Substitutions in a nanobody against a HigA family antidote protein

The target was the HigA family addiction module antidote protein from Hyphomicrobiales.

Target sequence: MTISKSPAIHPGEILRQLYLEPLDMSPYALAKHLNIPRTRIERIVTEKLGITADTALRLAKLFKTTPEYWLNLQNAFDIKSAVAVLEADLANIKELEAA

Starting nanobody, numbered sequentially along the chain: EVQLLESGGGEVQPGGSLRLSCAASGFTFSKSPMHWYRQAPGKQREWVSTISKSGLTNYASSVKGRFTISRDNAKNTLYLQMSSLRAEDTAVYYCAKSSRSSPLGRKLRYWGQGTLVTVKP

In silico complex, binder last:
Amino acid sequence: MTISKSPAIHPGEILRQLYLEPLDMSPYALAKHLNIPRTRIERIVTEKLGITADTALRLAKLFKTTPEYWLNLQNAFDIKSAVAVLEADLANIKELEAA
Amino acid sequence: EVQLLESGGGEVQPGGSLRLSCAASGFTFSKSPMHWYRQAPGKQREWVSTISKSGLTNYASSVKGRFTISRDNAKNTLYLQMSSLRAEDTAVYYCAKSSRSSPLGRKLRYWGQGTLVTVKP
């Protein structure tokens, strides 16, 4: 398995920089559009909270993306972040023989 | 002091291409998302494209597939490659940077002076 060594990209960066900033939309305004608490959006855009399926579905509806767009960003972030912590432990796992 | 200097505008025939540049200074370019906007005569300024600090991009539907935003962090320069130009692309094009301070709210605050693109009929 080969994982890129580039920095992990939190989906909050993408939401903030590619969606909110071009529209001059505040986290408060986004939360109103999505019918969720403002603090959830604030934590996502400051990269302190990940994107769940609930949030991904709401973002997909509003921004006309797929929910998978957001969830794939979250998965990539989670994998890269975990590899940075687990690299030595993973090196100690032997692959199983093919059946 | 933040400075954004656009160049590369001009007159072009329909279907033609132009490459716009924006020289940036006065901030850490590599840590900032960068944007292109445009304003046609008598119309409101509209968003064209954004590139994140990590290089991910997004485009307005009217230009997707025809315009490509890119950045060169070593040269502190933002680019917009425009192809398949149409009369409705005629506008002043602006490089933009968002301000960032204090709370979580943000405003788009810094603009260049713009570069005129004219697509002749």
């Amino acid at each position: 398995m080969t994982i890129s060594k580039s920095p992990a990209i939190h989906p909050g960066e993408i939401l903030r920089q590619l969606y909110l900033e071009p529209l001059d939309m505040s986290p408060y305004a986004l939360a109103k559009h999505l019918n969720i608490p403002r603090t959830r959006i604030e934590r996502i855009v400051t990269e302190k909270l990940g994107i769940t399926a609930d949030t991904a579905l709401r973002l997909a509806k509003l921004f006309k993306t797929t929910p998978e767009y957001w969830l794939n960003l979250q998965n990539a972030f989670d994998i890269k972040s975990a590899v940075a912590v687990l690299e030595a432990d993973l090196a100690n796992i032997k692959e199983l023989e093919a059946a | 002091e933040v400075q954004l200097l656009e160049s590369g505008g001009g007159e072009v025939q329909p279907g033609g291409s132009l490459r716009l540049s924006c020289a940036a200074s006065g901030f850490t370019f590599s840590k900032s998302p960068m944007h292109w906007y445009r304003q046609a005569p008598g119309k409101q300024r509209e968003w064209v494209s954004t590139i994140s600090k990590s290089g991910l991009t997004n485009y307005a539907s009217s230009v997707k597939g025809r315009f490509t935003i890119s950045r060169d962090n070593a040269k502190n320069t933002l680019y917009l490659q425009m192809s398949s130009l149409r009369a409705e692309d005629t506008a002043v094009y602006y490089c933009a940077k968002s301000s960032r301070s204090s709370p979580l709210g943000r405003k788009l605050r810094y603009w260049g002076q713009g570069t005129l693109v004219t697509v002749k009929p």

All structures and binding effects described here were predicted by computation, and none was measured experimentally.

1. H35F replaced a CDR1 histidine that lay against target E21 and P22. The variant was predicted to keep about the affinity of the parent sequence and was not carried forward. Phenylalanine touched the same residues, suggesting that a ring of similar size could serve without histidine's polar atoms.

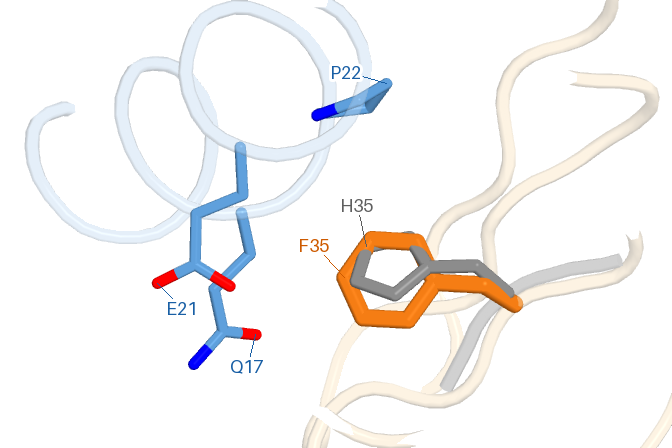
H35F beside target Q17, E21 and P22, with the old side chain gray, the new one orange and target residues blue. The close-ups each come from a single predicted structure, whose polar contacts are dashed; the text counts only contacts that most of the models share.

2. T50M changed a CDR2 threonine resting on target L18 and P22, and R106F changed a CDR3 arginine with no steady target contact. Predicted binding got far worse. No reliable bound structure emerged, and neither substitution could be singled out as the cause.

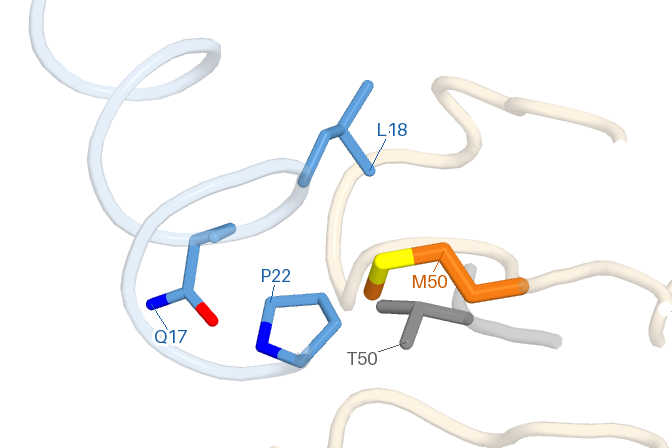
T50M near target Q17, L18 and P22.

3. S52N and N58L were made together in CDR2, where the serine touched target Q17 and L18 and the asparagine touched L18. The computed verdict was strongly detrimental. The nanobody could not be placed with confidence, leaving no contacts to explain the loss.

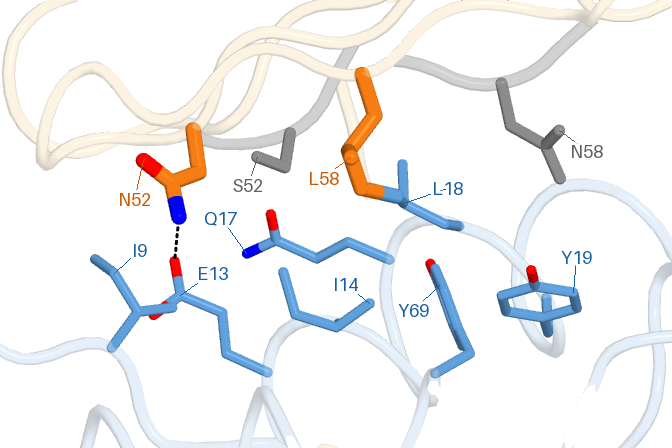
S52N and N58L with target residues including Q17, L18 and Y19.

4. H35K put lysine in place of the histidine next to target E21 and P22. In the parent sequence, it seemed highly unfavorable to predicted binding. The complex was uncertain, but since phenylalanine had been tolerated, a flexible, charged chain was perhaps a poor replacement for a compact ring.

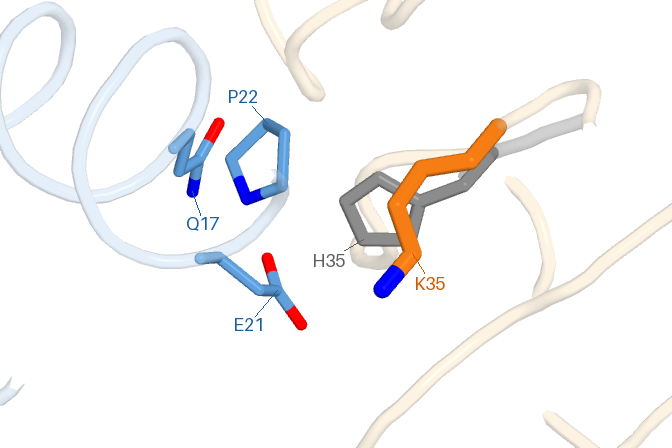
H35K near target Q17, E21 and P22.

5. P33Y replaced a CDR1 proline that touched target Q17. Under this substitution the modelled interface became much stronger, and the variant became the parent sequence. The tyrosine hydrogen-bonded to target E13 and lay across E13, Q17 and L18, probably filling space that proline could not reach. Binder K53 formed a salt bridge with target E13, and binder W47 and N58 reached target L23 and Y19, respectively, while binder S52 lost its packing.

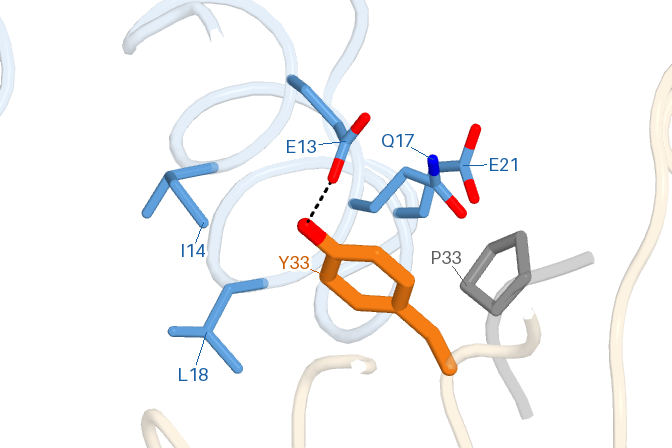
P33Y among target E13, I14, Q17, L18 and E21.

6. L56M altered a CDR2 leucine touching target I14, and S98I altered a CDR3 serine that by then had no steady contact. The variant was predicted to gain affinity, and both substitutions were carried forward. Methionine reached target I14, L18, Y69 and L73, a hydrophobic patch plausibly suited to its flexible nonpolar chain, while isoleucine leaned on target E21. Binder Y37 also gained a hydrogen bond to the backbone of target P22. The benefit could not be assigned to either substitution alone.

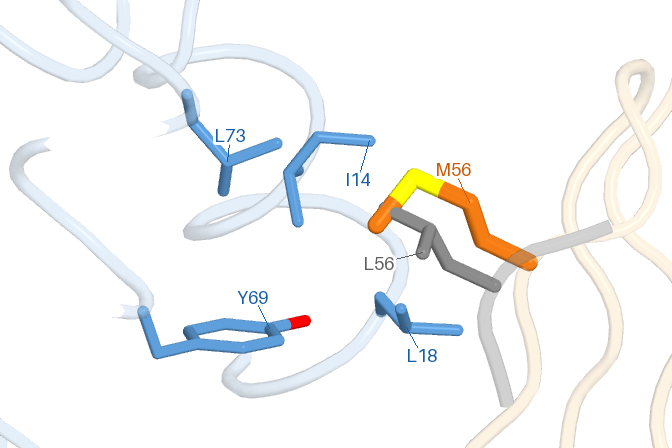
L56M with target I14, L18, Y69 and L73.

7. Y33G removed the binder side chain that hydrogen-bonded to target E13 and covered Q17 and L18. Predicted binding got worse. Glycine only grazed target Q17 and E21, and the nanobody shifted, losing the salt bridge from its K53 to target E13. Binder H35 picked up contacts with target E21 and P22, apparently too little to replace the tyrosine.

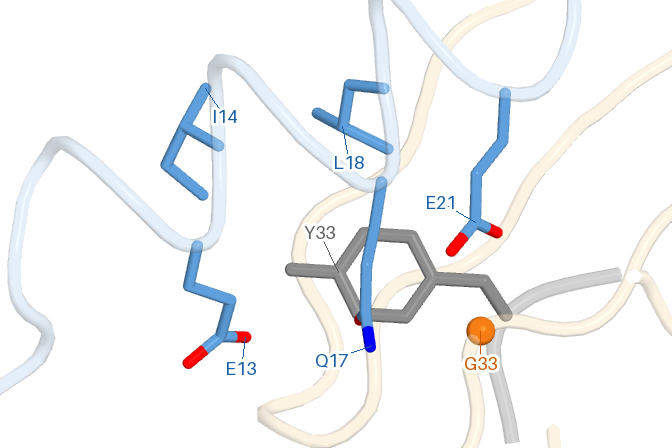
Y33G among target E13, I14, Q17, L18 and E21.

8. N58P replaced a binder asparagine that hydrogen-bonded to the backbone of target L18 and sat against L18 and Y19. The prediction judged the variant severely detrimental. Proline kept only the packing against target L18. It cannot donate a hydrogen bond, and its ring may also have strained the CDR2 backbone.

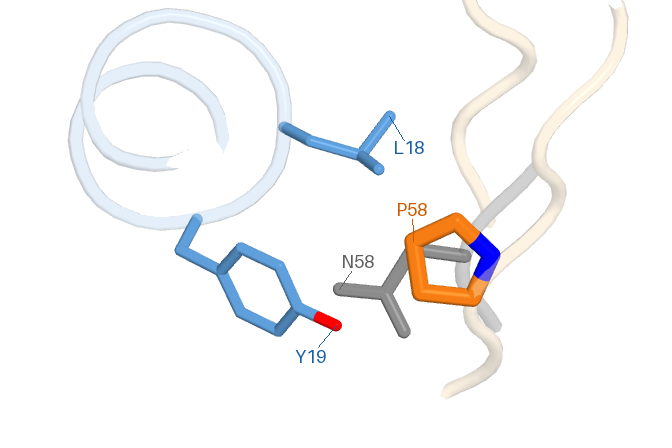
N58P beside target L18 and Y19.

9. P103A changed a CDR3 proline in contact with target R16 and T46. It seemed inconsequential for predicted binding, and the parent sequence was retained. Alanine kept both contacts, so the proline ring appeared dispensable.

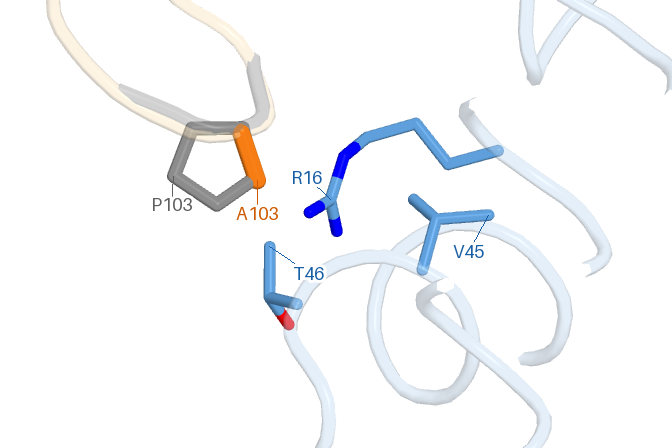
P103A near target R16, V45 and T46.

10. P103D exchanged the same proline, next to target R16 and T46, for an acid. The modelled interface became neither clearly stronger nor weaker, and proline stayed. Aspartate made no steady contact, even with the positive target R16. Binder L104 left target E42, while binder K107 and R109 gained contacts with target E21. Position 103 probably contributed little.

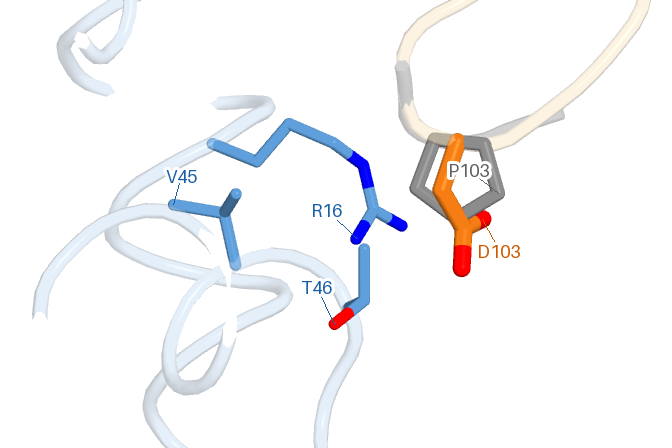
P103D near target R16, V45 and T46.

11. H35W enlarged a binder histidine that now only brushed target Q17 and P22, and K107Y replaced a CDR3 lysine salt-bridged to target E21 and D24. The variant was predicted to lose much affinity. It gave no dependable complex. Crowding by tryptophan, loss of the charge pairing, or both could have been responsible.

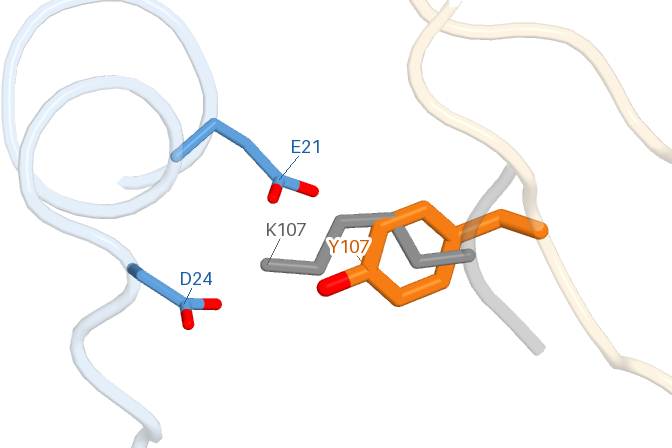
K107Y near target E21 and D24, with the variant laid onto the parent's pose.

12. M56R replaced the binder methionine lying against target I14, L18, Y69 and L73. Computed binding got far worse. No bound arrangement could be trusted, but the cost of burying a large charged group in that hydrophobic patch was a likely cause.

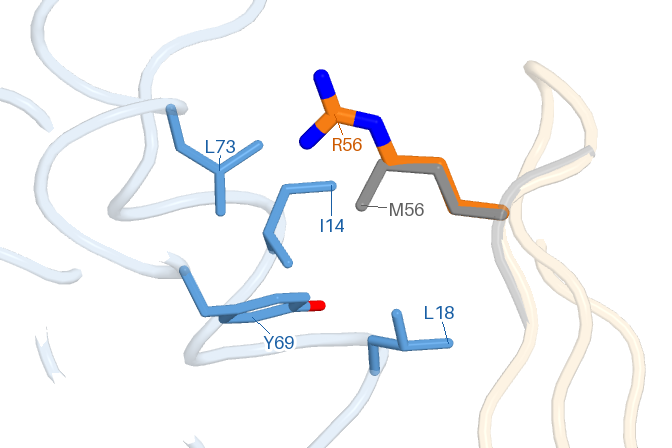
M56R overlaid on the parent's pose, with target I14, L18, Y69 and L73.

13. Y33W put a larger ring in place of the binder tyrosine on target E13, Q17 and L18. The computed verdict was strongly detrimental. Tryptophan kept those contacts, including the hydrogen bond, and added target I14, so its own contacts did not explain the loss. Elsewhere, binder Y37 lost its hydrogen bond to target P22, binder T50 left that proline, and binder W47 left target L23. The extra bulk may have eased that side of the interface apart.

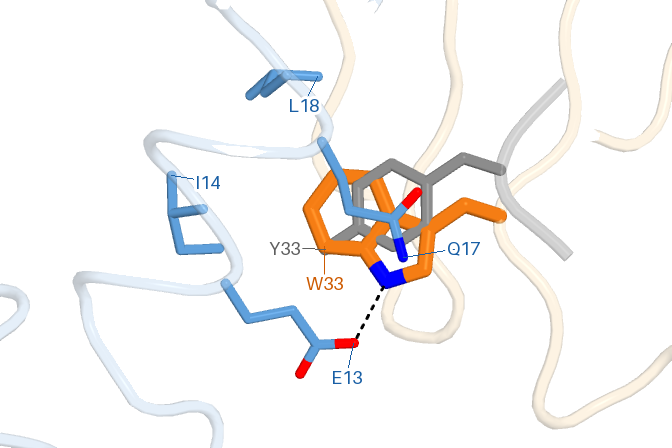
Y33W among target E13, I14, Q17 and L18.

14. N58H replaced the binder asparagine at target L18 and Y19, and R109E reversed the charge of a CDR3 arginine paired with target D24. Together they seemed very unfavorable to predicted binding. Histidine made only glancing contact, without the backbone hydrogen bond, and glutamate found no steady partner. Binder T50 and I98 also lost their packing on target P22 and E21, respectively. Either the missing hydrogen bond or the broken salt bridge could have mattered.

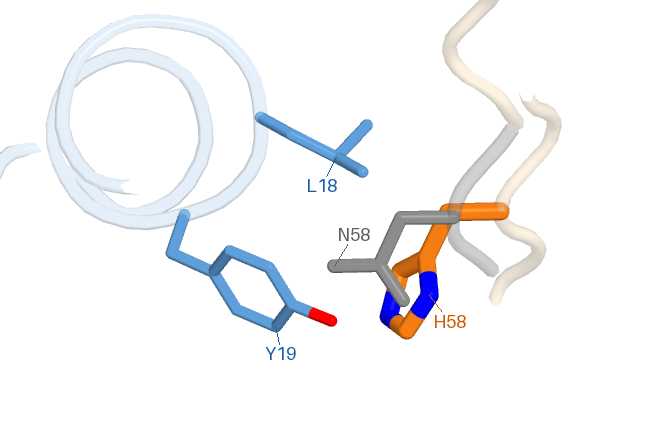
N58H beside target L18 and Y19.

15. M56E placed an acid where the binder methionine met target I14, L18, Y69 and L73. Under this substitution the modelled interface became weaker. Glutamate merely skimmed target I14 and L18. Taken with M56R, this suggested that the patch disfavored charge of either sign.

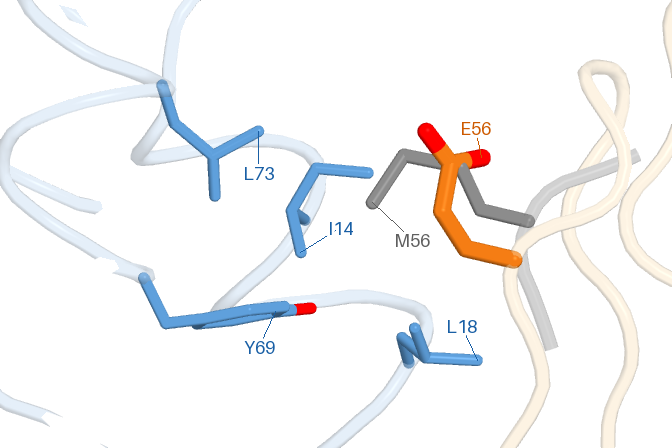
M56E with target I14, L18, Y69 and L73.

16. T50Y replaced the small binder threonine set against target L18 and P22. The variant was predicted to suffer a large loss of affinity. No convincing complex was obtained, possibly because the site had no room for a ring. The earlier pair containing T50M was consistent with a size limit, though it had not isolated one.

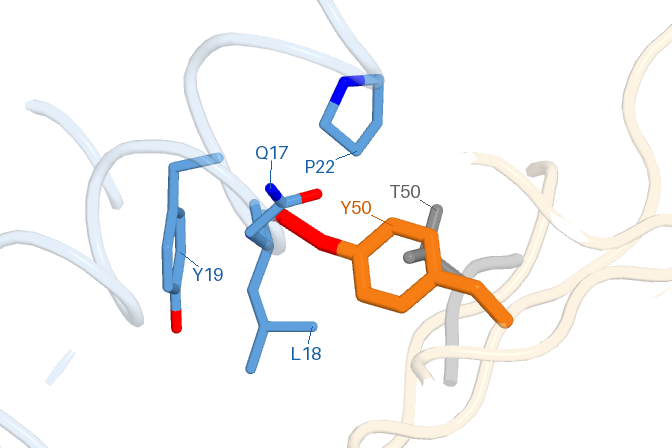
T50Y near target Q17, L18, Y19 and P22.

17. R100N replaced a CDR3 arginine that lay against target E21 and formed a salt bridge with it. Predicted binding got better, and the substitution was kept. Asparagine scarcely touched target R16 and E21. However, binder K107 gained packing on target E21 while giving up its salt bridge to D24, binder R109 hydrogen-bonded to the E21 backbone, and binder H35 met target P22. Removing one of several positive side chains around that glutamate may have let the others settle more favorably.

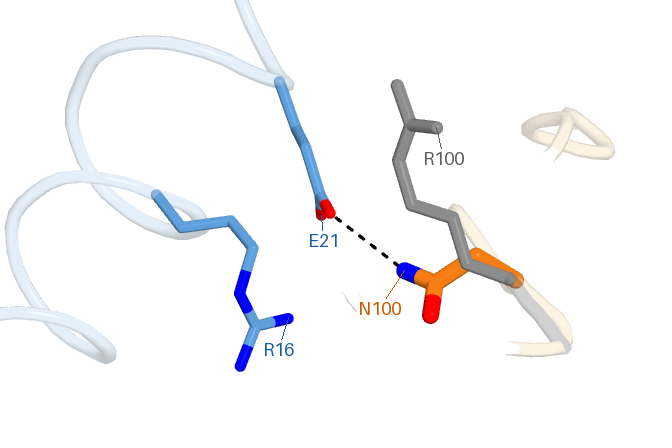
R100N beside target R16 and E21.

The best design overall carried P33Y, L56M, S98I and R100N. It was predicted to bind far better than the starting nanobody, with a confidently modelled interface.

Final sequence: EVQLLESGGGEVQPGGSLRLSCAASGFTFSKSYMHWYRQAPGKQREWVSTISKSGMTNYASSVKGRFTISRDNAKNTLYLQMSSLRAEDTAVYYCAKISNSSPLGRKLRYWGQGTLVTVKP

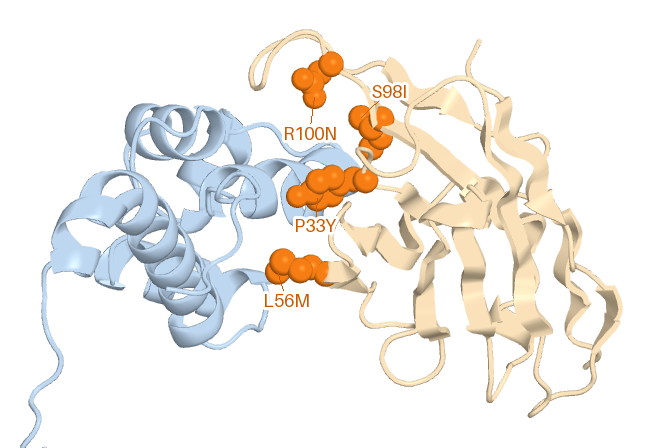
The final complex, with the target pale blue, the binder pale orange and side chains that differ from the start as orange spheres.

The predictions favored a binder that covered the largely helical target stretch from E13 to D24. On the binder, tyrosine at 33 combined packing with a hydrogen bond to target E13, supported by the salt bridge from binder K53. A nonpolar chain such as methionine at 56 suited the patch of target I14, L18, Y69 and L73. Asparagine at 58 and framework tyrosine at 37 hydrogen-bonded to the target backbone. Around target P22, the binder did well with threonine at 50, tryptophan at 47 and histidine or phenylalanine at 35. In CDR3, I98 and L104 added packing, and positive side chains at 107 and 109 paired with target E21 and D24, although neutral asparagine was preferred to arginine at 100. Position 103 was tolerant. The predictions argued against charge at 56, lysine at 35, proline at 58, bulk at 50, and either removing the ring at 33 or enlarging it to tryptophan.